Q: The target is a DNA-binding protein from Bacillales: MIPSLEEQLKVVVLTATKEAIEDGRKQLAAREWMSLKEGAVYANVSYNSFIKFRERGLKVFEIDGIKRVSKKEIDIFLEKNSY
The starting minibinder is: MEEVKRLIRKIVKNVVLFVFTGDMDAYARVRALATELGGMDQSLHTRRLIKKQLKEMADWLLNRYVPDEEKPEIRAMLLDAFKLLFPNGEDIND

Computed backbone of the complex, before any changes:
Amino acid sequence: MIPSLEEQLKVVVLTATKEAIEDGRKQLAAREWMSLKEGAVYANVSYNSFIKFRERGLKVFEIDGIKRVSKKEIDIFLEKNSY
Amino acid sequence: MEEVKRLIRKIVKNVVLFVFTGDMDAYARVRALATELGGMDQSLHTRRLIKKQLKEMADWLLNRYVPDEEKPEIRAMLLDAFKLLFPNGEDIND
Repeated sequence: MIPSLEEQLKVVVLTATKEAIEDGRKQLAAREWMSLKEGAVYANVSYNSFIKFRERGLKVFEIDGIKRVSKKEIDIFLEKNSY
Repeated sequence: MEEVKRLIRKIVKNVVLFVFTGDMDAYARVRALATELGGMDQSLHTRRLIKKQLKEMADWLLNRYVPDEEKPEIRAMLLDAFKLLFPNGEDIND
């Protein structure tokens, strides 16, 4: 059975999306300093979930409204809260 | 059909890169690739299906990875780029 055109296009888009997200995560893993948005991608959580980590002790550096988080701090936070 | 799928994969890759990083070169590539894909011999039905899948993927990415205050601008830019799939202005369902 040949999948419908719509199904074929959905698979192409879905597969390419998964590959692109993983490639992006690999690129971010080589960086020590990230924006909050980039940090959420690196940590593999939604942005809204990642923002809440600050309330639970994730260290975020902020100067003049510019927020940055380090890969090291994300790894420490995730390790402390993985159970 | 393989060339269409190849262009779709490239568009998706650059949409993800643009959404994650704000890279304007990635956005320019999305526009160029959408223009190239729109220039290929495809039915209106096929073009609408492609736009549908790209729009759904973009909305999913924005909802998961983009702060609420940034979503409207990024979404508008992506939808504007996706209009290029329709070189004759045949996209009557925004």

A: All structures and effects on binding here are computed estimates, untested by experiment.

Q: Would the binder mutations F20L, Q53F and I74M likely compromise its hold on the target?

A: Unlikely; the predicted hold stays about the same. In helix 1, the smaller L20 keeps target V41 but loses I21 and G24. In helix 3, F53 adds target E6 to glutamine's contacts with L9, K10 and V13. M74, like isoleucine, only grazes target K37. Gains and losses may cancel.

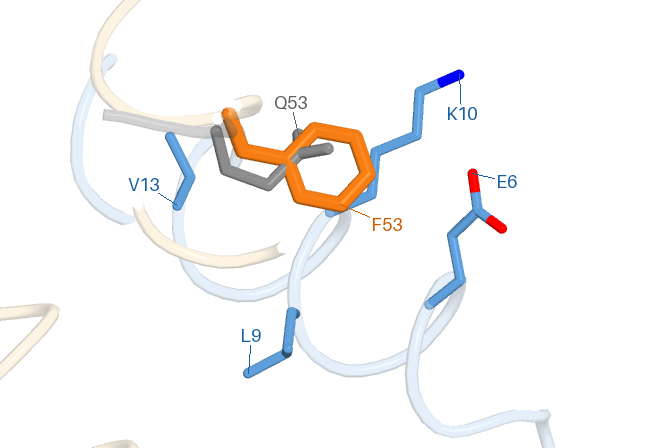
Q53F beside target E6, L9, K10 and V13, with the old side chain gray, the new one orange and target residues blue. Here and below, any dashes link polar atoms that lie close in one sampled model; the description keeps to bonds found in a majority of the models.

Q: Does the F20L, A28E, Q53F mutant enhance binding?

A: No, predicted binding is essentially unaltered. L20 and F53 make the same trade as before, and binder position 28, in helix 2, has no lasting target contact as either residue.

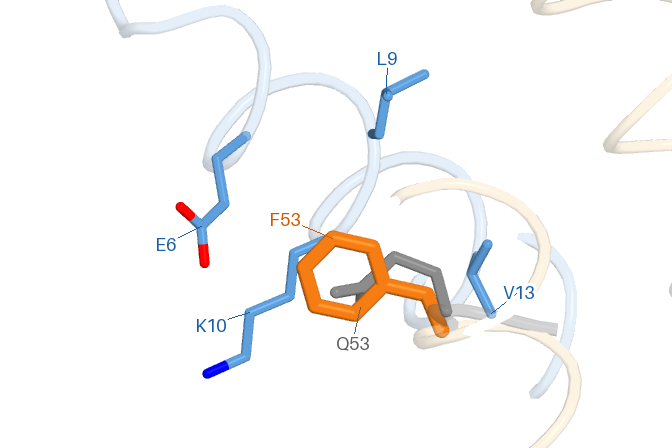
Q53F beside target E6, L9, K10 and V13.

Q: True or false: compared with the parent sequence, L17A with L49F changes binding very little.

A: False; predicted binding deteriorates. A17 gives up a faint touch on target Q27. F49, in helix 3, keeps target E6 and L9 but loses L5, and binder K52 loses its salt bridge to target E6. Either mutation could be responsible.

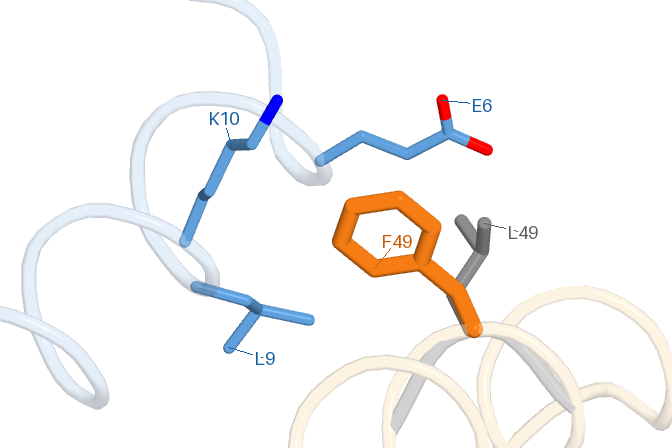
L49F near target E6, L9 and K10, with the old binder laid onto the new pose.

Q: I'm deciding whether to order Q53F with R64Y. Does it bind better or worse than the parent sequence?

A: Neither; it is predicted to be about the same. Y64, in helix 3, keeps arginine's packing on target V45 and S46 and its backbone hydrogen bond to Y47, adding one to the S46 backbone. F53 again reaches target E6, but the extra contacts bring no evident benefit.

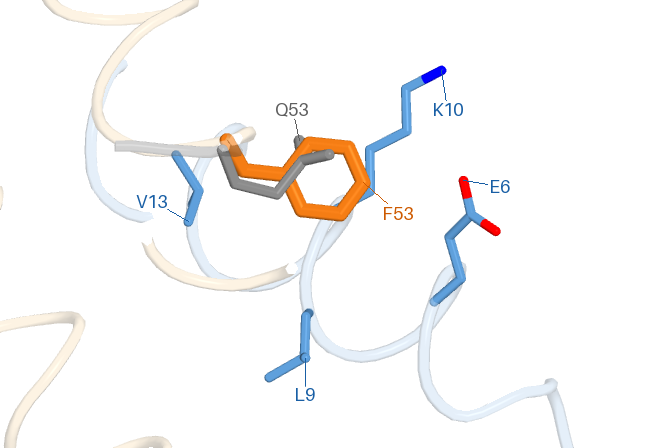
Q53F beside target E6, L9, K10 and V13.

Q: With L17K and Q53E, is binding tightened or loosened?

A: Greatly loosened, by the look of the model. K17 has no stable target contact. E53 forms a salt bridge with target K10, but loses V13 and sits near the like charge of E6. The binder shifts, and its F20 leaves target I21 and G24. Repulsion may contribute, though both poorer mutants so far also replace L17.

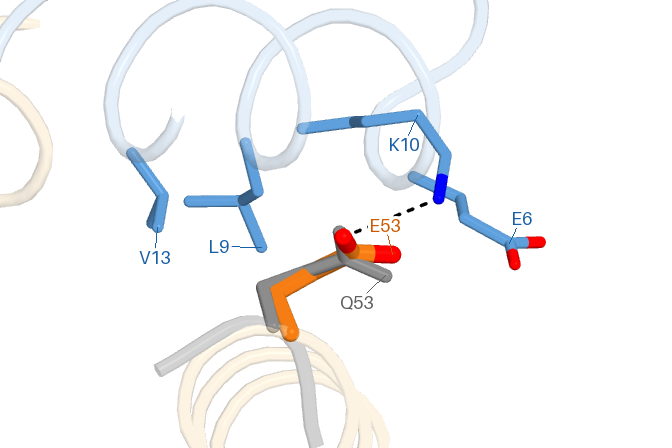
Q53E near target E6, L9, K10 and V13, with the old binder laid onto the new pose.

Q: Would K5Y, V12I and Y65W likely compromise the hold?

A: Unlikely; the hold is predicted to tighten. In helix 1, Y5 keeps lysine's contacts with target Q8 and V12 and adds L9, while I12 covers target V13, A16 and T17 as valine does. In helix 3, Y65 rests only on target V41; W65 also reaches I21 and A40 and hydrogen-bonds to the target backbone. Its larger ring plausibly fills this hydrophobic patch better, though no mutation is isolated. This mutant becomes the parent sequence.

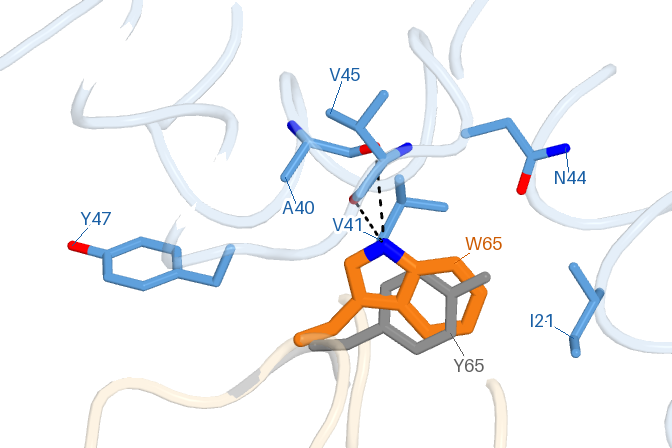
Y65W among target I21, A40, V41, N44, V45 and Y47.

Q: Does the G22D, L49F mutant enhance binding?

A: Yes, it greatly enhances predicted binding. The loop glycine has no steady partner, whereas D22 forms a salt bridge with target K37. F49 trades target L5 for K10, and binder H45 gains a hydrogen bond to target E6. Since L49F also appears in a poorer mutant, D22 is a tempting explanation, but the backgrounds differ. Both mutations join the parent sequence.

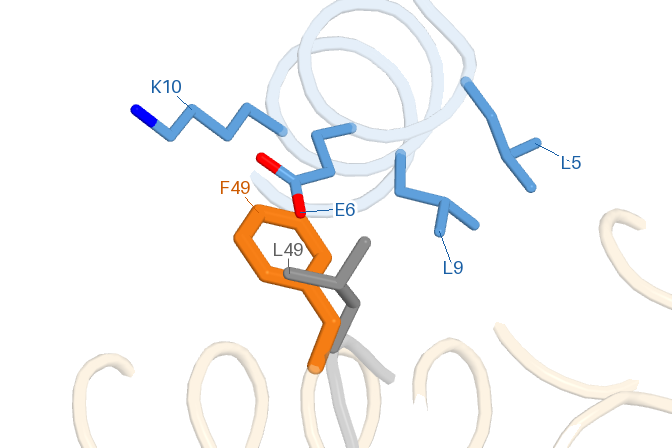
L49F beside target L5, E6, L9 and K10.

Q: True or false: M1K, F20G and E70Q change binding very little.

A: False; predicted binding deteriorates sharply. At the binder's tip, K1 swaps packing on target L5 for a hydrogen bond to Q8. Q70, in helix 4, loses a marginal touch on target K37. G20 lacks the ring that covers target I21, G24 and V41, and binder L61 and W65 lose contacts too. The vacated space is the likeliest cause.

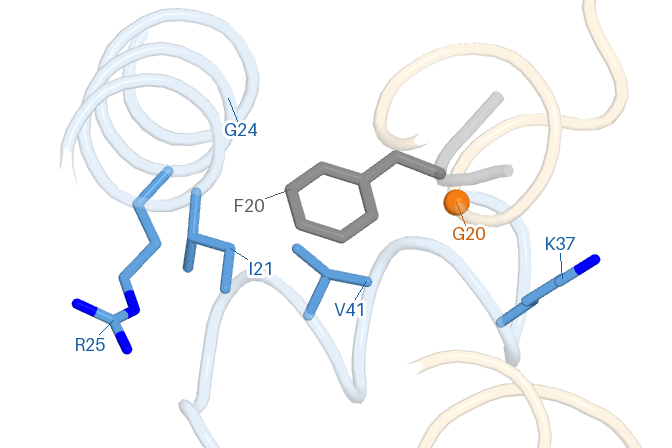
F20G near target I21, G24, R25, K37 and V41.

Q: If I order V16F with F20W, should I expect better or worse binding?

A: Much worse; predicted binding drops steeply. F16, in helix 1, meets the same target A20 and I21 as valine. W20 keeps target V41 but exchanges I21 and G24 for L28 and E38, while binder L61 also loses target I21. The larger rings may crowd this site.

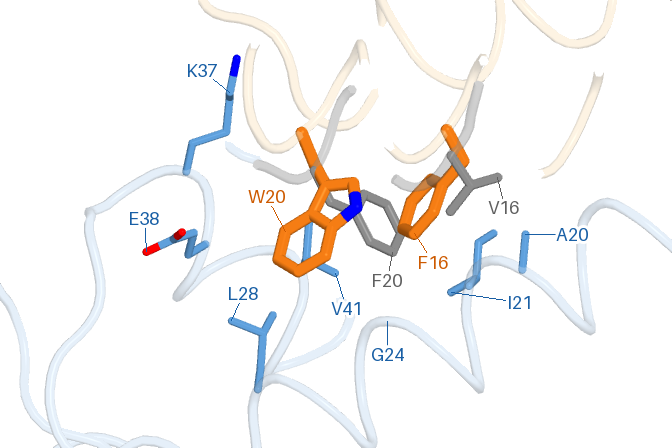
F20W and V16F among target A20, I21, G24, L28, K37, E38 and V41.

Q: With Y5F, I12L and D22E, is binding tightened or loosened?

A: Loosened, according to the prediction. F5 packs broadly but, lacking a hydroxyl, loses the hydrogen bond to target Q8. L12 loses target T17, while E22 preserves the salt bridge to target K37. Even conservative swaps can cost something, though the cause is unresolved.

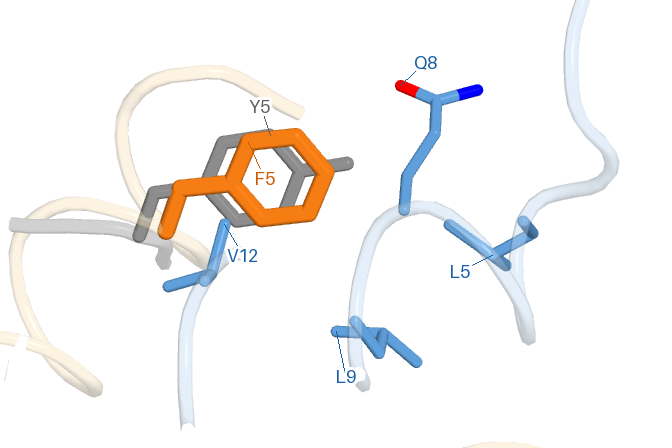
Y5F beside target L5, Q8, L9 and V12.

Q: Would Y5K, F20H and Q53F likely compromise the hold?

A: Yes, the predicted hold weakens. K5 loses target L9, and the more polar H20 keeps target I21 and V41 but loses G24. F53 spreads from target V13 onto E6, L9 and K10, while binder F49 loses target K10, so these neighbouring rings may compete.

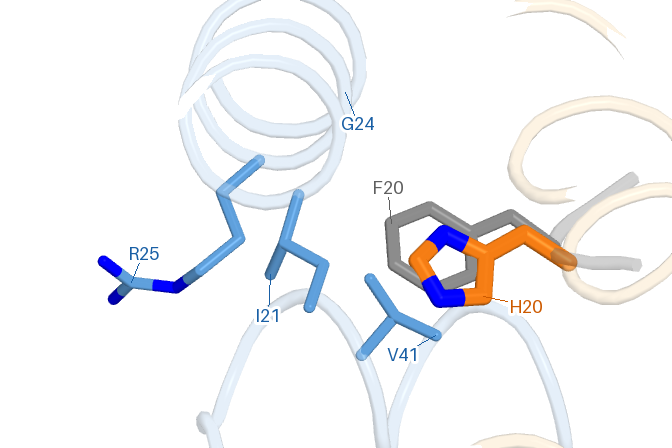
F20H beside target I21, G24, R25 and V41.

Q: Does the V19A, P67Y mutant enhance binding?

A: No, it greatly reduces predicted binding. A19, in helix 1, keeps the backbone hydrogen bond to target K37, and Y67 rests on target Y47 as proline does. The contacts don't explain the drop; perhaps proline's rigidity shapes the loop after helix 3.

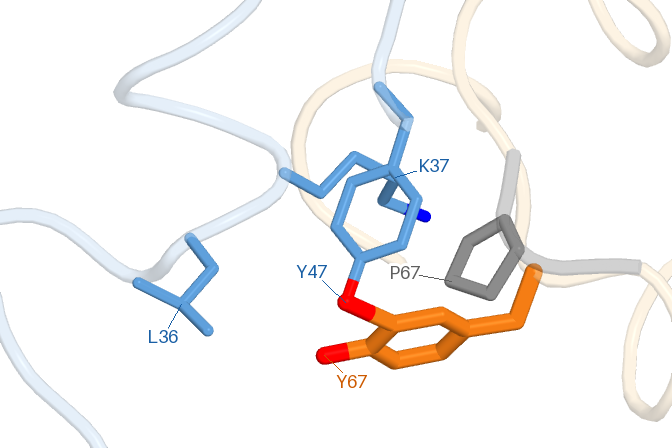
P67Y near target L36, K37 and Y47.

Q: True or false: Y5K, A32S and D80E change binding very little.

A: True, as predicted. K5 loses target L9 but still hydrogen-bonds to Q8. Binder positions 32 and 80, in helices 2 and 4, make no lasting target contact before or after. Y5 therefore seems dispensable, which points to F20H or Q53F in the earlier mutant with Y5K.

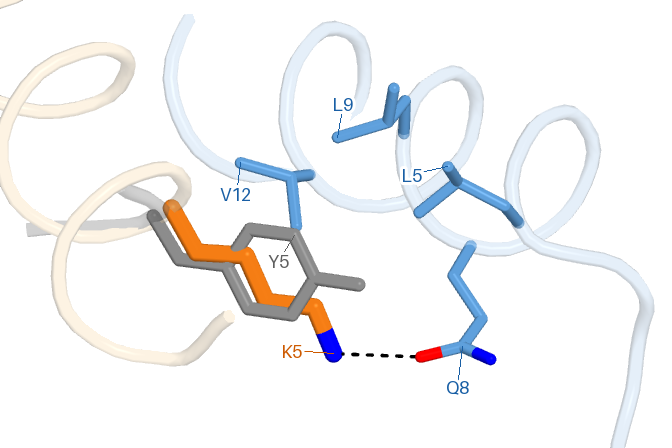
Y5K beside target L5, Q8, L9 and V12.

Q: I'm considering ordering I12T, V19M and Q53F together. Better or worse than the parent sequence?

A: Worse; predicted binding drops. The smaller, polar T12 loses hydrophobic target V13, while M19 keeps the backbone bond to target K37. With F53 present, binder F49 again loses target K10 and binder H45 its bond to target E6. Poorer packing at either site could matter.

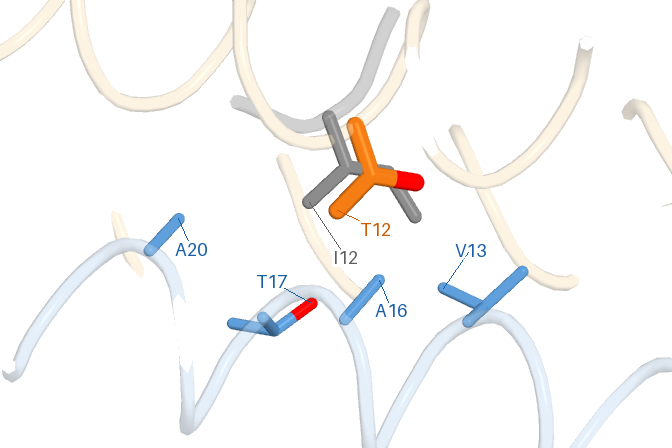
I12T beside target V13, A16, T17 and A20.

Q: With Y5M and P67W, is binding tightened or loosened?

A: Much loosened, the model suggests. M5 packs against target Q8, L9 and V12 but loses the hydrogen bond. W67 still meets target Y47. The contacts explain little, and losing proline is again a suspect.

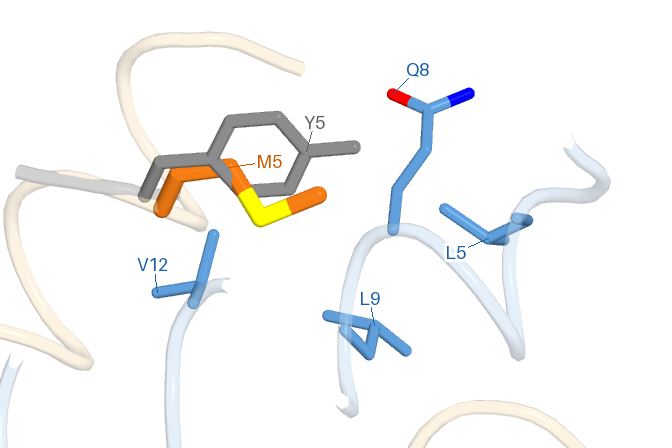
Y5M beside target L5, Q8, L9 and V12.

Q: Would W65A with P67I likely compromise the hold?

A: Yes, severely in the prediction. A65 gives up tryptophan's packing on target I21, A40 and V41 and its bond to the V45 backbone. Binder R64 loses target V45 and S46, although I67 keeps target Y47. An emptied hydrophobic patch and an altered loop could both contribute.

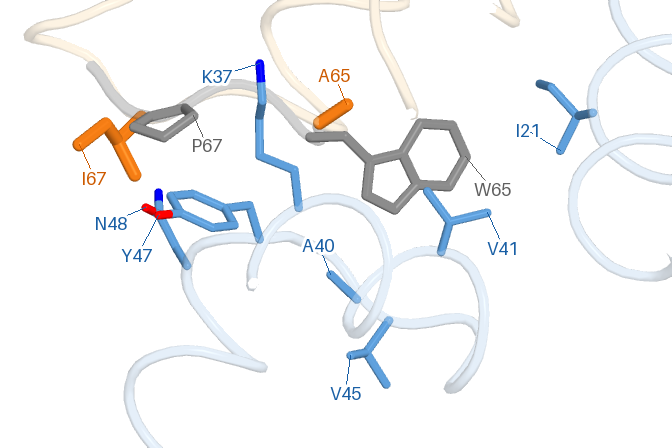
W65A and P67I near target I21, K37, A40, V41, V45, Y47 and N48.

Q: Does the I50S, P67L mutant enhance binding?

A: No, predicted binding is far poorer, and the binder cannot be placed reliably, so its new contacts are unknown. The mutations replace the helix 3 isoleucine that rests on target L9 and the proline on target Y47.

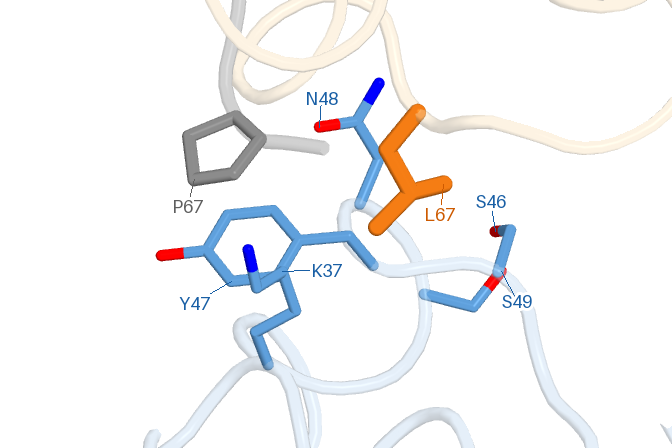
P67L near target K37, S46, Y47, N48 and S49, with the mutant laid onto the parent sequence's pose.

Q: Which design comes out best, and what does this target want?

A: The best carries K5Y, V12I, G22D, L49F and Y65W, with a confidently modelled interface and far better predicted binding than the start: MEEVYRLIRKIIKNVVLFVFTDDMDAYARVRALATELGGMDQSLHTRRFIKKQLKEMADWLLNRWVPDEEKPEIRAMLLDAFKLLFPNGEDIND

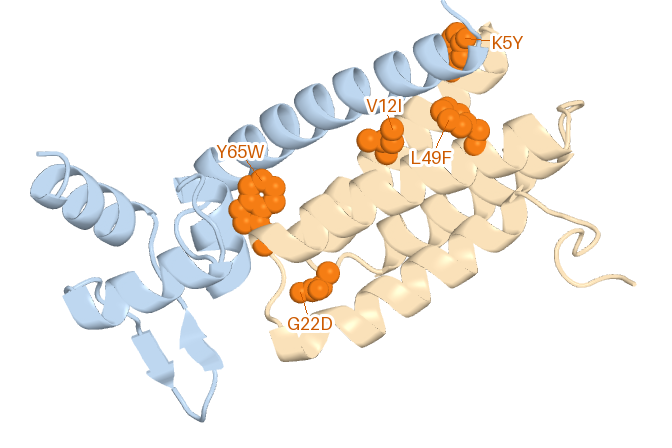
The final complex, with the target pale blue, the binder pale orange and side chains that differ from the start as orange spheres.

The predictions favor hydrophobic cover along the target helix from L9 to I21, supplied by binder I12, V16, F49, I50, M57, W60 and L61. Around target I21 and V41, they favor phenylalanine at binder position 20 and tryptophan at 65. They also favor an acidic residue at 22 facing target K37, proline at 67 against target Y47, and a hydrogen-bonding tyrosine or lysine at 5 beside target Q8.

They disfavor stripping the side chain at binder position 20 or 65, enlarging 16 and 20 together, placing glutamate at 53, pairing F53 with F49, and replacing L17 or P67. Because every mutant combines mutations, each preference remains an inference.